# Substitutions in a minibinder against a Nitrospira DUF3617 family protein

The target was a DUF3617 family protein from Nitrospira sp.

Target sequence: MQIYPCYWVFTIVSTLAFFPVSNSLAEEAIQQGQWRTTEEVLEMVNPLLAPEMIEKRKSTPMTVEFCVRSNSLETLLGVGKDKHGLCEGPINIGMGKISIQRTCTTGLGKSIQKIDGTYTPTRVERIREDTTDTPKGKIHMKTKAVIERIGGECKP

Starting binder: SEVIEILKEFLKSGTVTIETVEKKVKKLKNPDIKKALEDFIKDAKETEGEGAFILAFLLEMAAAE

All structures and binding outcomes here came from computational prediction, and none was measured.

Trial 1. L11H and E50Y together made predicted binding much weaker than in the starting design, the initial parent. Leu11, in the binder's first helix, had rested against the target's Lys56, Arg57 and Thr60. The binder's loop residue Glu50 had formed a salt bridge with target Arg126, a backbone hydrogen bond with Leu76, and contacts with Phe66 and Ile147. The variant could not be placed reliably on the target, so its contacts were unknown and neither substitution could be singled out.

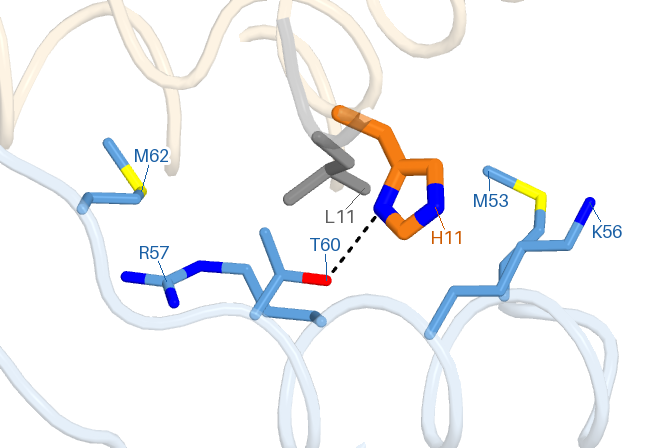
L11H near target Met53, Lys56, Arg57, Thr60 and Met62, with the old side chain gray, the new one orange and target residues blue. The close-ups each come from a single predicted structure, whose polar contacts are dashed; the discussion ignores those that don't recur across predictions.

Trial 2. With L11Q alone, computed binding went down, and again no trustworthy complex emerged. Lysine and arginine have long hydrocarbon stems beneath their charged tips, and the binder's leucine probably used those of target Lys56 and Arg57 as a greasy surface. A polar amide would suit that surface less well, as might the histidine tried before.

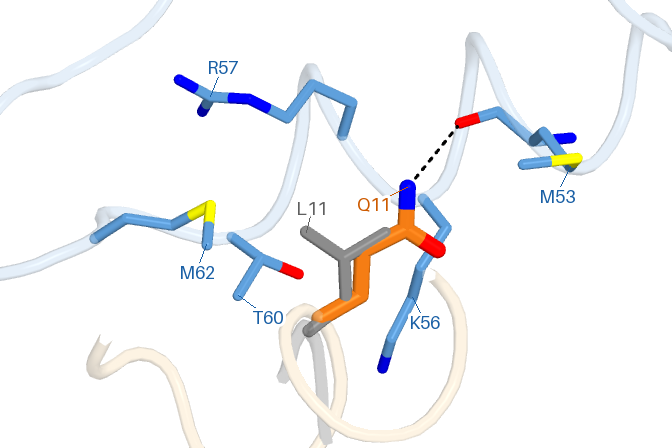
L11Q beside target Met53, Lys56, Arg57, Thr60 and Met62.

Trial 3. F53L improved predicted binding and became the parent. In the binder loop before helix 4, Phe53 had lain against target Thr11, Leu77 and Gly78, whereas leucine only grazed Leu77, Gly78 and Arg128. Elsewhere, binder Leu59 gained contact with target Met141. Since position 53 itself made less contact, the smaller side chain may have helped by letting the rest of the binder settle better.

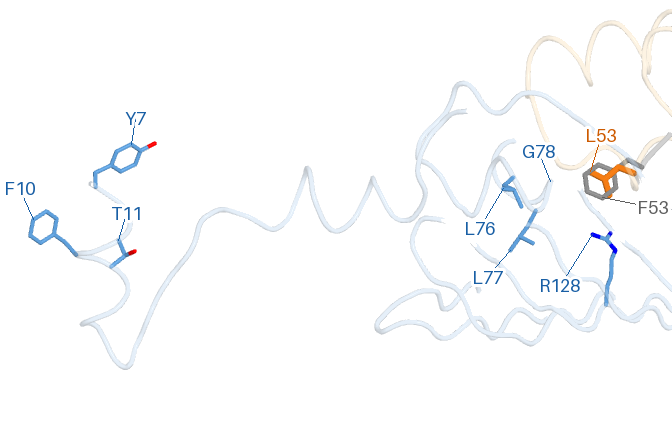
F53L with target Tyr7, Phe10, Thr11, Leu76, Leu77, Gly78 and Arg128.

Trial 4. Combining I4V, G51H and L59H sharply reduced predicted binding and left no dependable binding geometry. In the parent, Ile4 in helix 1 had touched target Met53, loop residue Gly51 had skimmed Val64 and Phe66, and Leu59 in helix 4 had nestled against Met44, Arg57 and Met141. Shortening a hydrophobic side chain, crowding a tight loop or putting a polar ring among methionines could each have been costly.

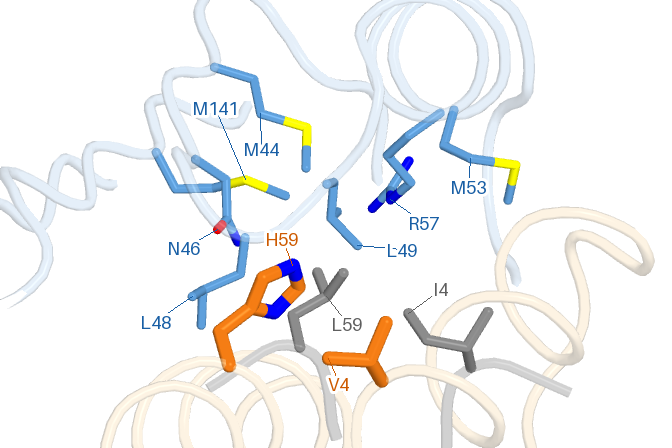
L59H and I4V with target Met44, Asn46, Leu48, Leu49, Met53, Arg57 and Met141.

Trial 5. F57R left predicted binding essentially unchanged and was not kept. Neither side chain at this position in the binder's helix 4 made a persistent contact with the target, which may be why this parent tolerated a swap from aromatic to charged.

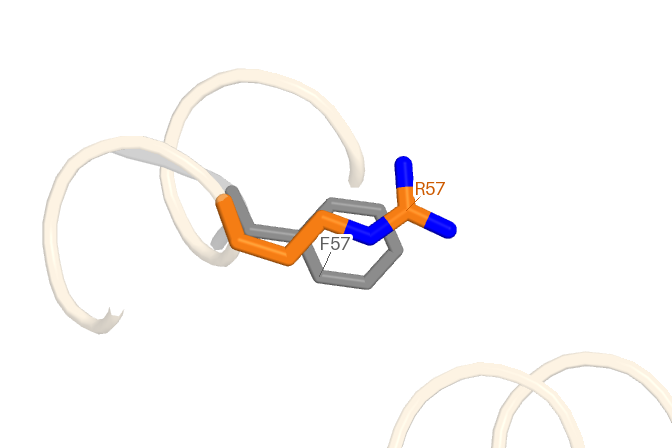
F57R, with no target residue close enough to draw.

Trial 6. Computed binding fell steeply with E50A, and the complex could no longer be modelled with confidence. The binder's Glu50 had paired with target Arg126 and lain against Phe66, Leu76 and Ile147. Alanine has neither the charge nor the reach for that. Removing the acid should have relieved repulsion from target Glu39, but any such relief apparently counted for less.

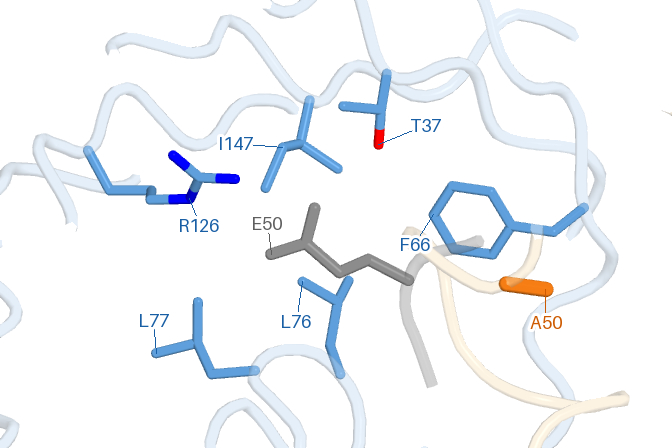
E50A laid onto the parent's pose, with target Thr37, Phe66, Leu76, Leu77, Arg126 and Ile147.

Trial 7. E50V was also expected to hurt badly, with no reliable placement on the target. Valine offered more hydrophobic surface than alanine but still could not form a salt bridge. Taken with the alanine and tyrosine variants, this suggested that the site around target Arg126 needed an acid, and that nonpolar surface alone was not enough.

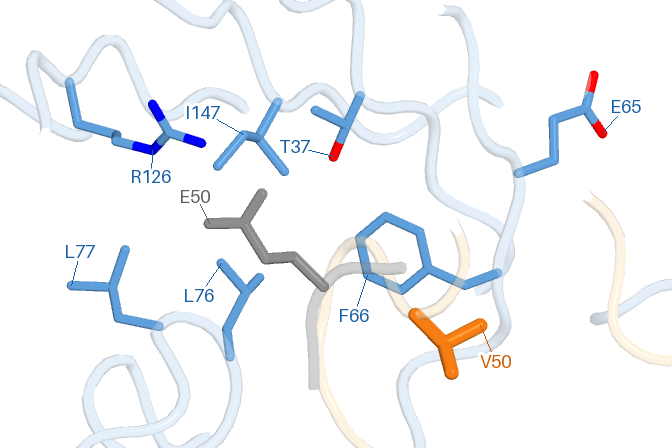
E50V laid onto the parent's pose, with target Thr37, Glu65, Phe66, Leu76, Leu77, Arg126 and Ile147.

Trial 8. Predicted binding was stronger with F40Y, which was carried forward. Position 40, in the binder's helix 3, had no lasting target contact before or after. Binder Asp43 even lost a salt bridge with target Lys83, and Leu59 lost touch with Met141. The contacts did not explain the gain, though the added hydroxyl may have acted within the binder's own fold.

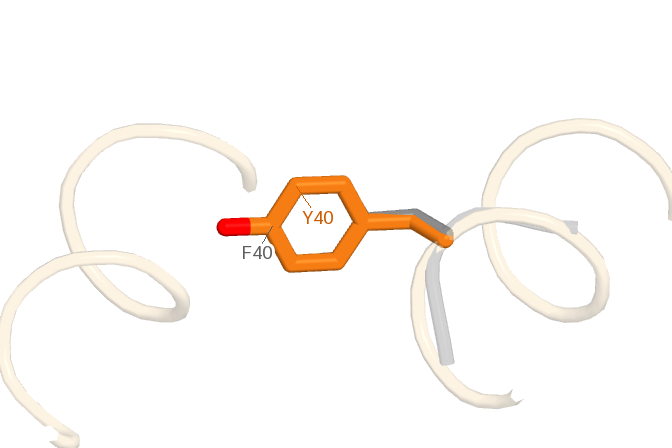
F40Y, with no target residue near enough to show.

Trial 9. D39E made no real difference to computed binding, so the parent stayed. The substitution lengthened an acid in helix 3 that did not engage the target in either form. Binder Leu59 regained target Met141 while Ile4 lost Met53, with no apparent net effect.

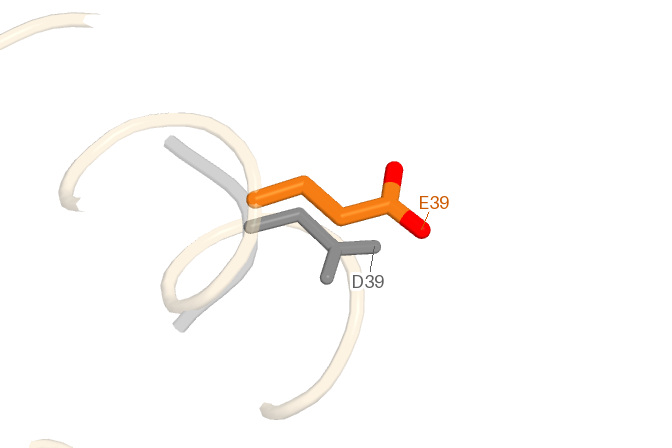
D39E, with no target residue within drawing range.

Trial 10. K8A, E19Q and A52E together raised computed binding and gave the next parent. Loop residue Ala52 had only brushed the target's strands. Glu52 hydrogen-bonded to target Thr37, lay against Phe66 and Ile147, and formed a salt bridge with Arg126, although it sat close to the like-charged Glu39. Gln19, in helix 2, gained a hydrogen bond to the backbone of target Pro156, while Ala8 gave up the lysine's contact with Met53. Elsewhere, binder Glu48 lost its polar links to target Arg69, Glu50 was no longer close to Glu39, and Leu59 picked up Met141. Glu52 looked the likeliest contributor, but this trial did not isolate it.

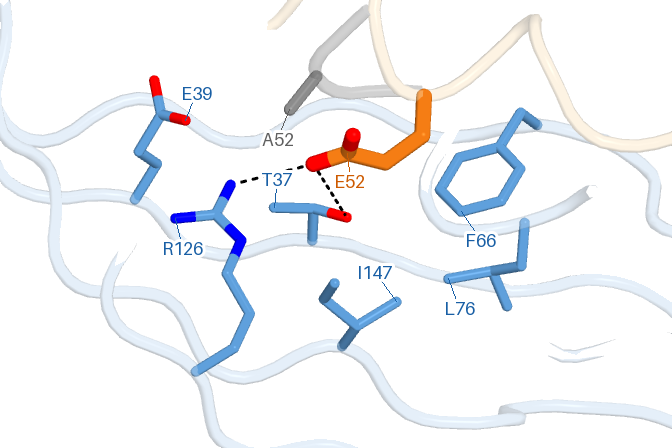
A52E with the old binder laid onto the new pose, showing target Thr37, Glu39, Phe66, Leu76, Arg126 and Ile147.

Trial 11. A44E made predicted binding far weaker. Ala44, in helix 3, had been in marginal contact with target Arg69. The glutamate formed salt bridges with target Lys81 and Lys83, while binder Glu52 lost its hydrogen bond to Thr37. Exposed salt bridges often add little because water competes for the charges, and these may have come at the cost of a better fit elsewhere.

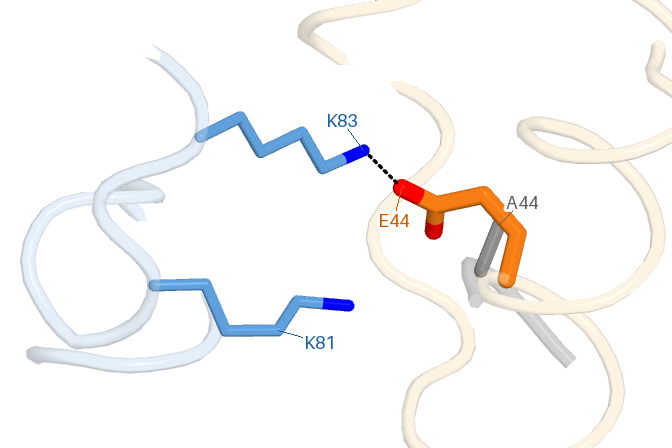
A44E with target Lys81 and Lys83.

Trial 12. The pair A8E and I41V improved predicted binding and replaced the parent. Where Ala8 had made no consistent contact, Glu8 reached from helix 1 to lie against target Met53 and form a salt bridge with Lys56. Position 41, in helix 3, stayed off the interface, and binder Leu59 traded target Met141 for Met44. An acid was a sensible partner for Lys56, but an internal effect of Val41 could not be excluded.

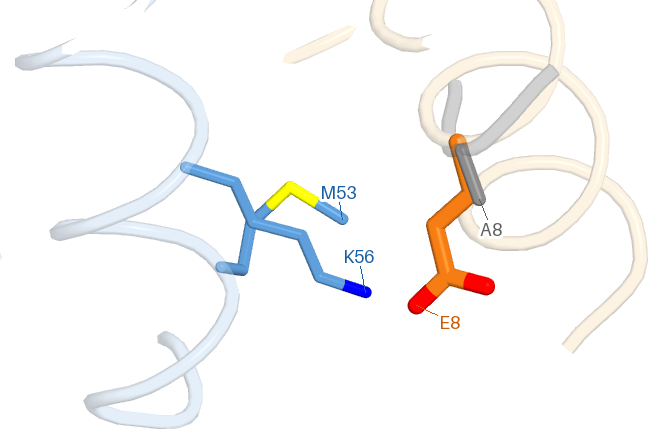
A8E with target Met53 and Lys56.

Trial 13. Computed binding dropped a long way with G14T, T15L and E52V. The binder's Gly14 had made a backbone hydrogen bond with target Thr63, which Thr14 merely grazed, and strand position 15 touched the target only lightly in either form. Val52 lay against target Thr37, Glu39 and Val64, without the glutamate's hydrogen bond or salt bridge. The binder shifted, and Ile18 lost target Phe66. New contacts, including a salt bridge from binder Glu48 to target Arg69, did not compensate. The damage could have come from either altered region.

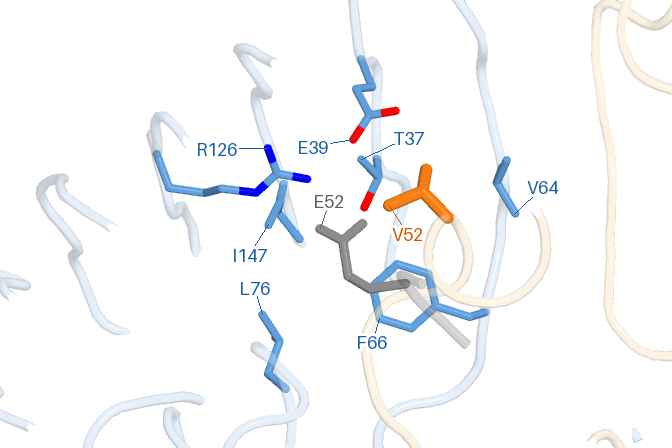
E52V with target Thr37, Glu39, Val64, Phe66, Leu76, Arg126 and Ile147.

Trial 14. F57R, tried again on the current parent, greatly reduced predicted binding. Position 57 still had no regular target contact, yet binder Ile18 lost target Phe66 and Glu52 lost its hydrogen bond to Thr37. An indirect effect on the binder's shape was possible, but the contacts did not show why a previously neutral substitution now mattered.

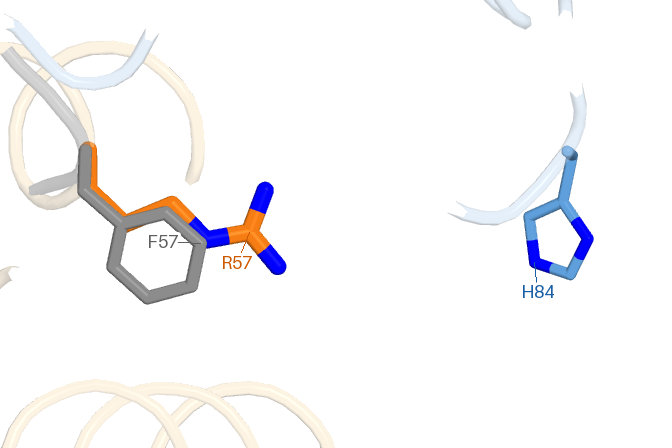
F57R near target His84.

Trial 15. A64K was expected to hurt binding. Near the end of helix 4, the alanine had been clear of the target, and the lysine reached target Leu108. Binder Leu11 and Glu48 gained contacts with target Met53 and Arg69, respectively, while Ile18 lost Phe66. The added contacts seemed a poor exchange, perhaps because a leucine offers nothing to a lysine's charge.

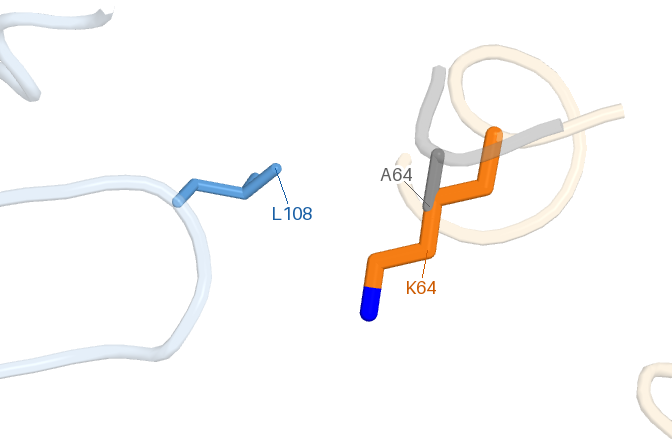
A64K beside target Leu108.

Trial 16. Predicted binding was weaker with E52D. The aspartate kept the salt bridge with target Arg126 and the contacts with Thr37 and Phe66, and it avoided the close approach to Glu39. However, being one methylene shorter, it lost the hydrogen bond to Thr37 and the contact with Ile147. This single substitution suggested that reach mattered at binder position 52 even when the charge was preserved.

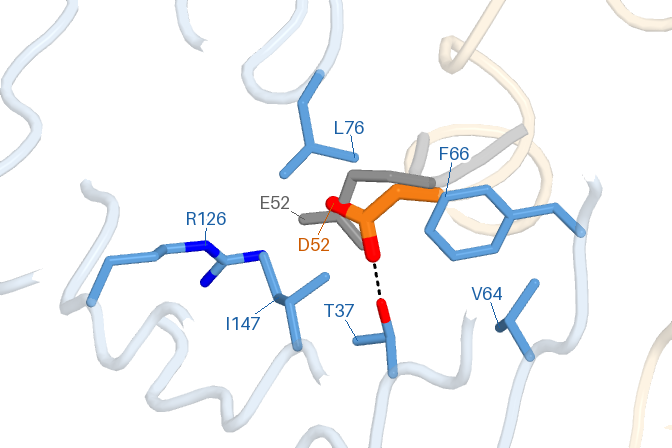
E52D with target Thr37, Val64, Phe66, Leu76, Arg126 and Ile147.

Trial 17. V16I, D39E and E65M sent computed binding down sharply. The binder's Val16 had paired with a target strand through backbone hydrogen bonds to Thr63 and Glu65. In the shifted complex, Ile16 only skimmed Thr63 and Val64. The binder's new Glu39 and Met65, at positions previously off the interface, brushed target His84 and Leu48, respectively. Binder Ile18 also lost Phe66, and Glu52 lost its hydrogen bond to Thr37. Broken strand pairing was a plausible cause, though it could not be tied to one substitution.

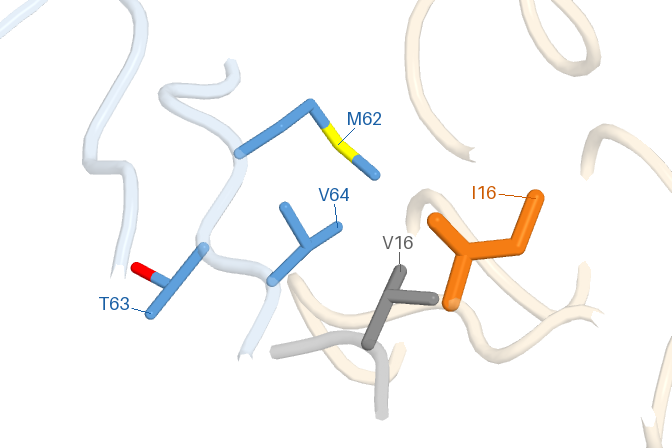
V16I with target Met62, Thr63 and Val64.

Trial 18. With V16I, E48P and F57R, predicted binding was much reduced. This time Ile16 kept the backbone hydrogen bonds and lay against target Met62 and Val64, so isoleucine did not necessarily break the pairing. Loop residue Glu48 had touched target Ser70, whereas the proline met Cys67, Val68 and Arg69. Arg57 stayed off the target, binder Glu60 gained target Leu108, and Ile18 again lost Phe66. F57R alone had already caused a large drop on this parent, leaving the effects of the other substitutions unclear.

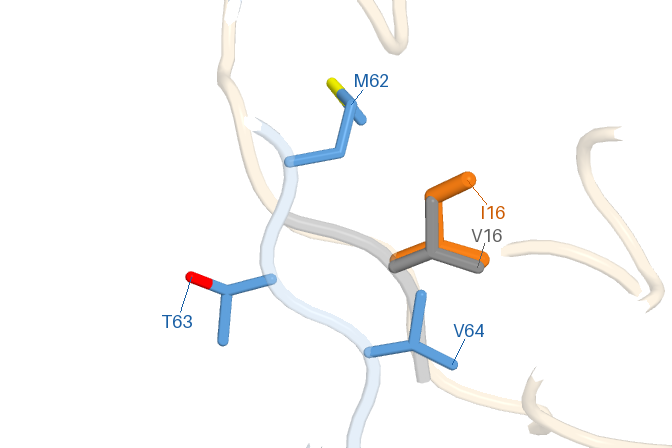
V16I alongside target Met62, Thr63 and Val64.

Trial 19. P31K, E48P and A62M weakened predicted binding considerably. The binder adopted a different pose, in which Pro48 only grazed target Phe66 and Cys67. Position 31, in helix 3, remained away from the target, and Met62 in helix 4 lacked even the alanine's light contact with target Leu49. Moving a proline out of a helix start and putting one into an interface loop could have altered the backbone, but the causes were not separable.

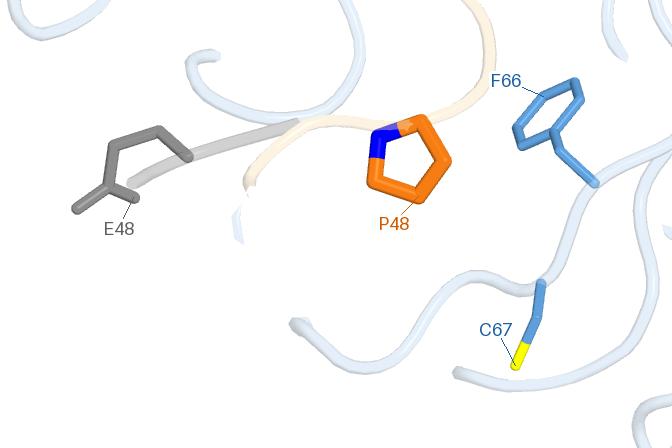
E48P with the old binder laid onto the new pose, showing target Phe66 and Cys67.

The best design was the one from trial 12. It differed from the start by K8E, E19Q, F40Y, I41V, A52E and F53L, had a confidently modelled interface, and was predicted to bind much more strongly.

Final binder: SEVIEILEEFLKSGTVTIQTVEKKVKKLKNPDIKKALEDYVKDAKETEGEGELILAFLLEMAAAE

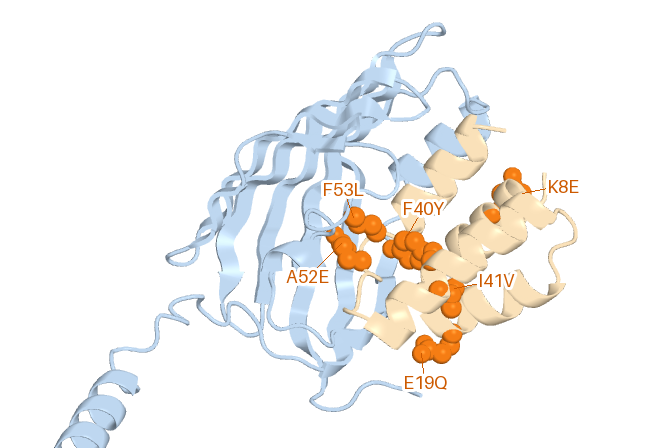
The final complex, with the target pale blue, the binder pale orange and the side chains that differ from the start as orange spheres.

The predictions favored a binder that paired its backbone with the target's strand at Thr63 and Glu65, using Gly14, Val16 and Ile18. The side chain of Ile18 also lay against target Phe66, a contact lost in several variants predicted to be weaker.

They also favored an acid facing target Arg126, long enough to cover Phe66 and Ile147. Binder Glu50 filled that role early and tolerated neither alanine nor valine. Glu52 filled it in the final design, where it also reached Thr37 and outperformed aspartate.

Around the target's helix at Met53, Lys56 and Arg57, the models preferred leucine at binder position 11, and Glu8 supplied a complementary charge. Binder Leu55, Leu59 and Ala63 provided nonpolar cover for target Met62, Met44, Leu48 and Leu49. Leu53 and Tyr40 each improved predicted binding without a clear explanation in their own contacts. The evidence for Glu8, Gln19 and Val41 came only from combinations.

The predictions argued against polar residues at binder position 11, removing or shortening the acid that met target Arg126, and adding peripheral charges such as Glu44 or Lys64 just to gain contacts. They also favored keeping Phe57 in the final binder, even though it did not steadily touch the target.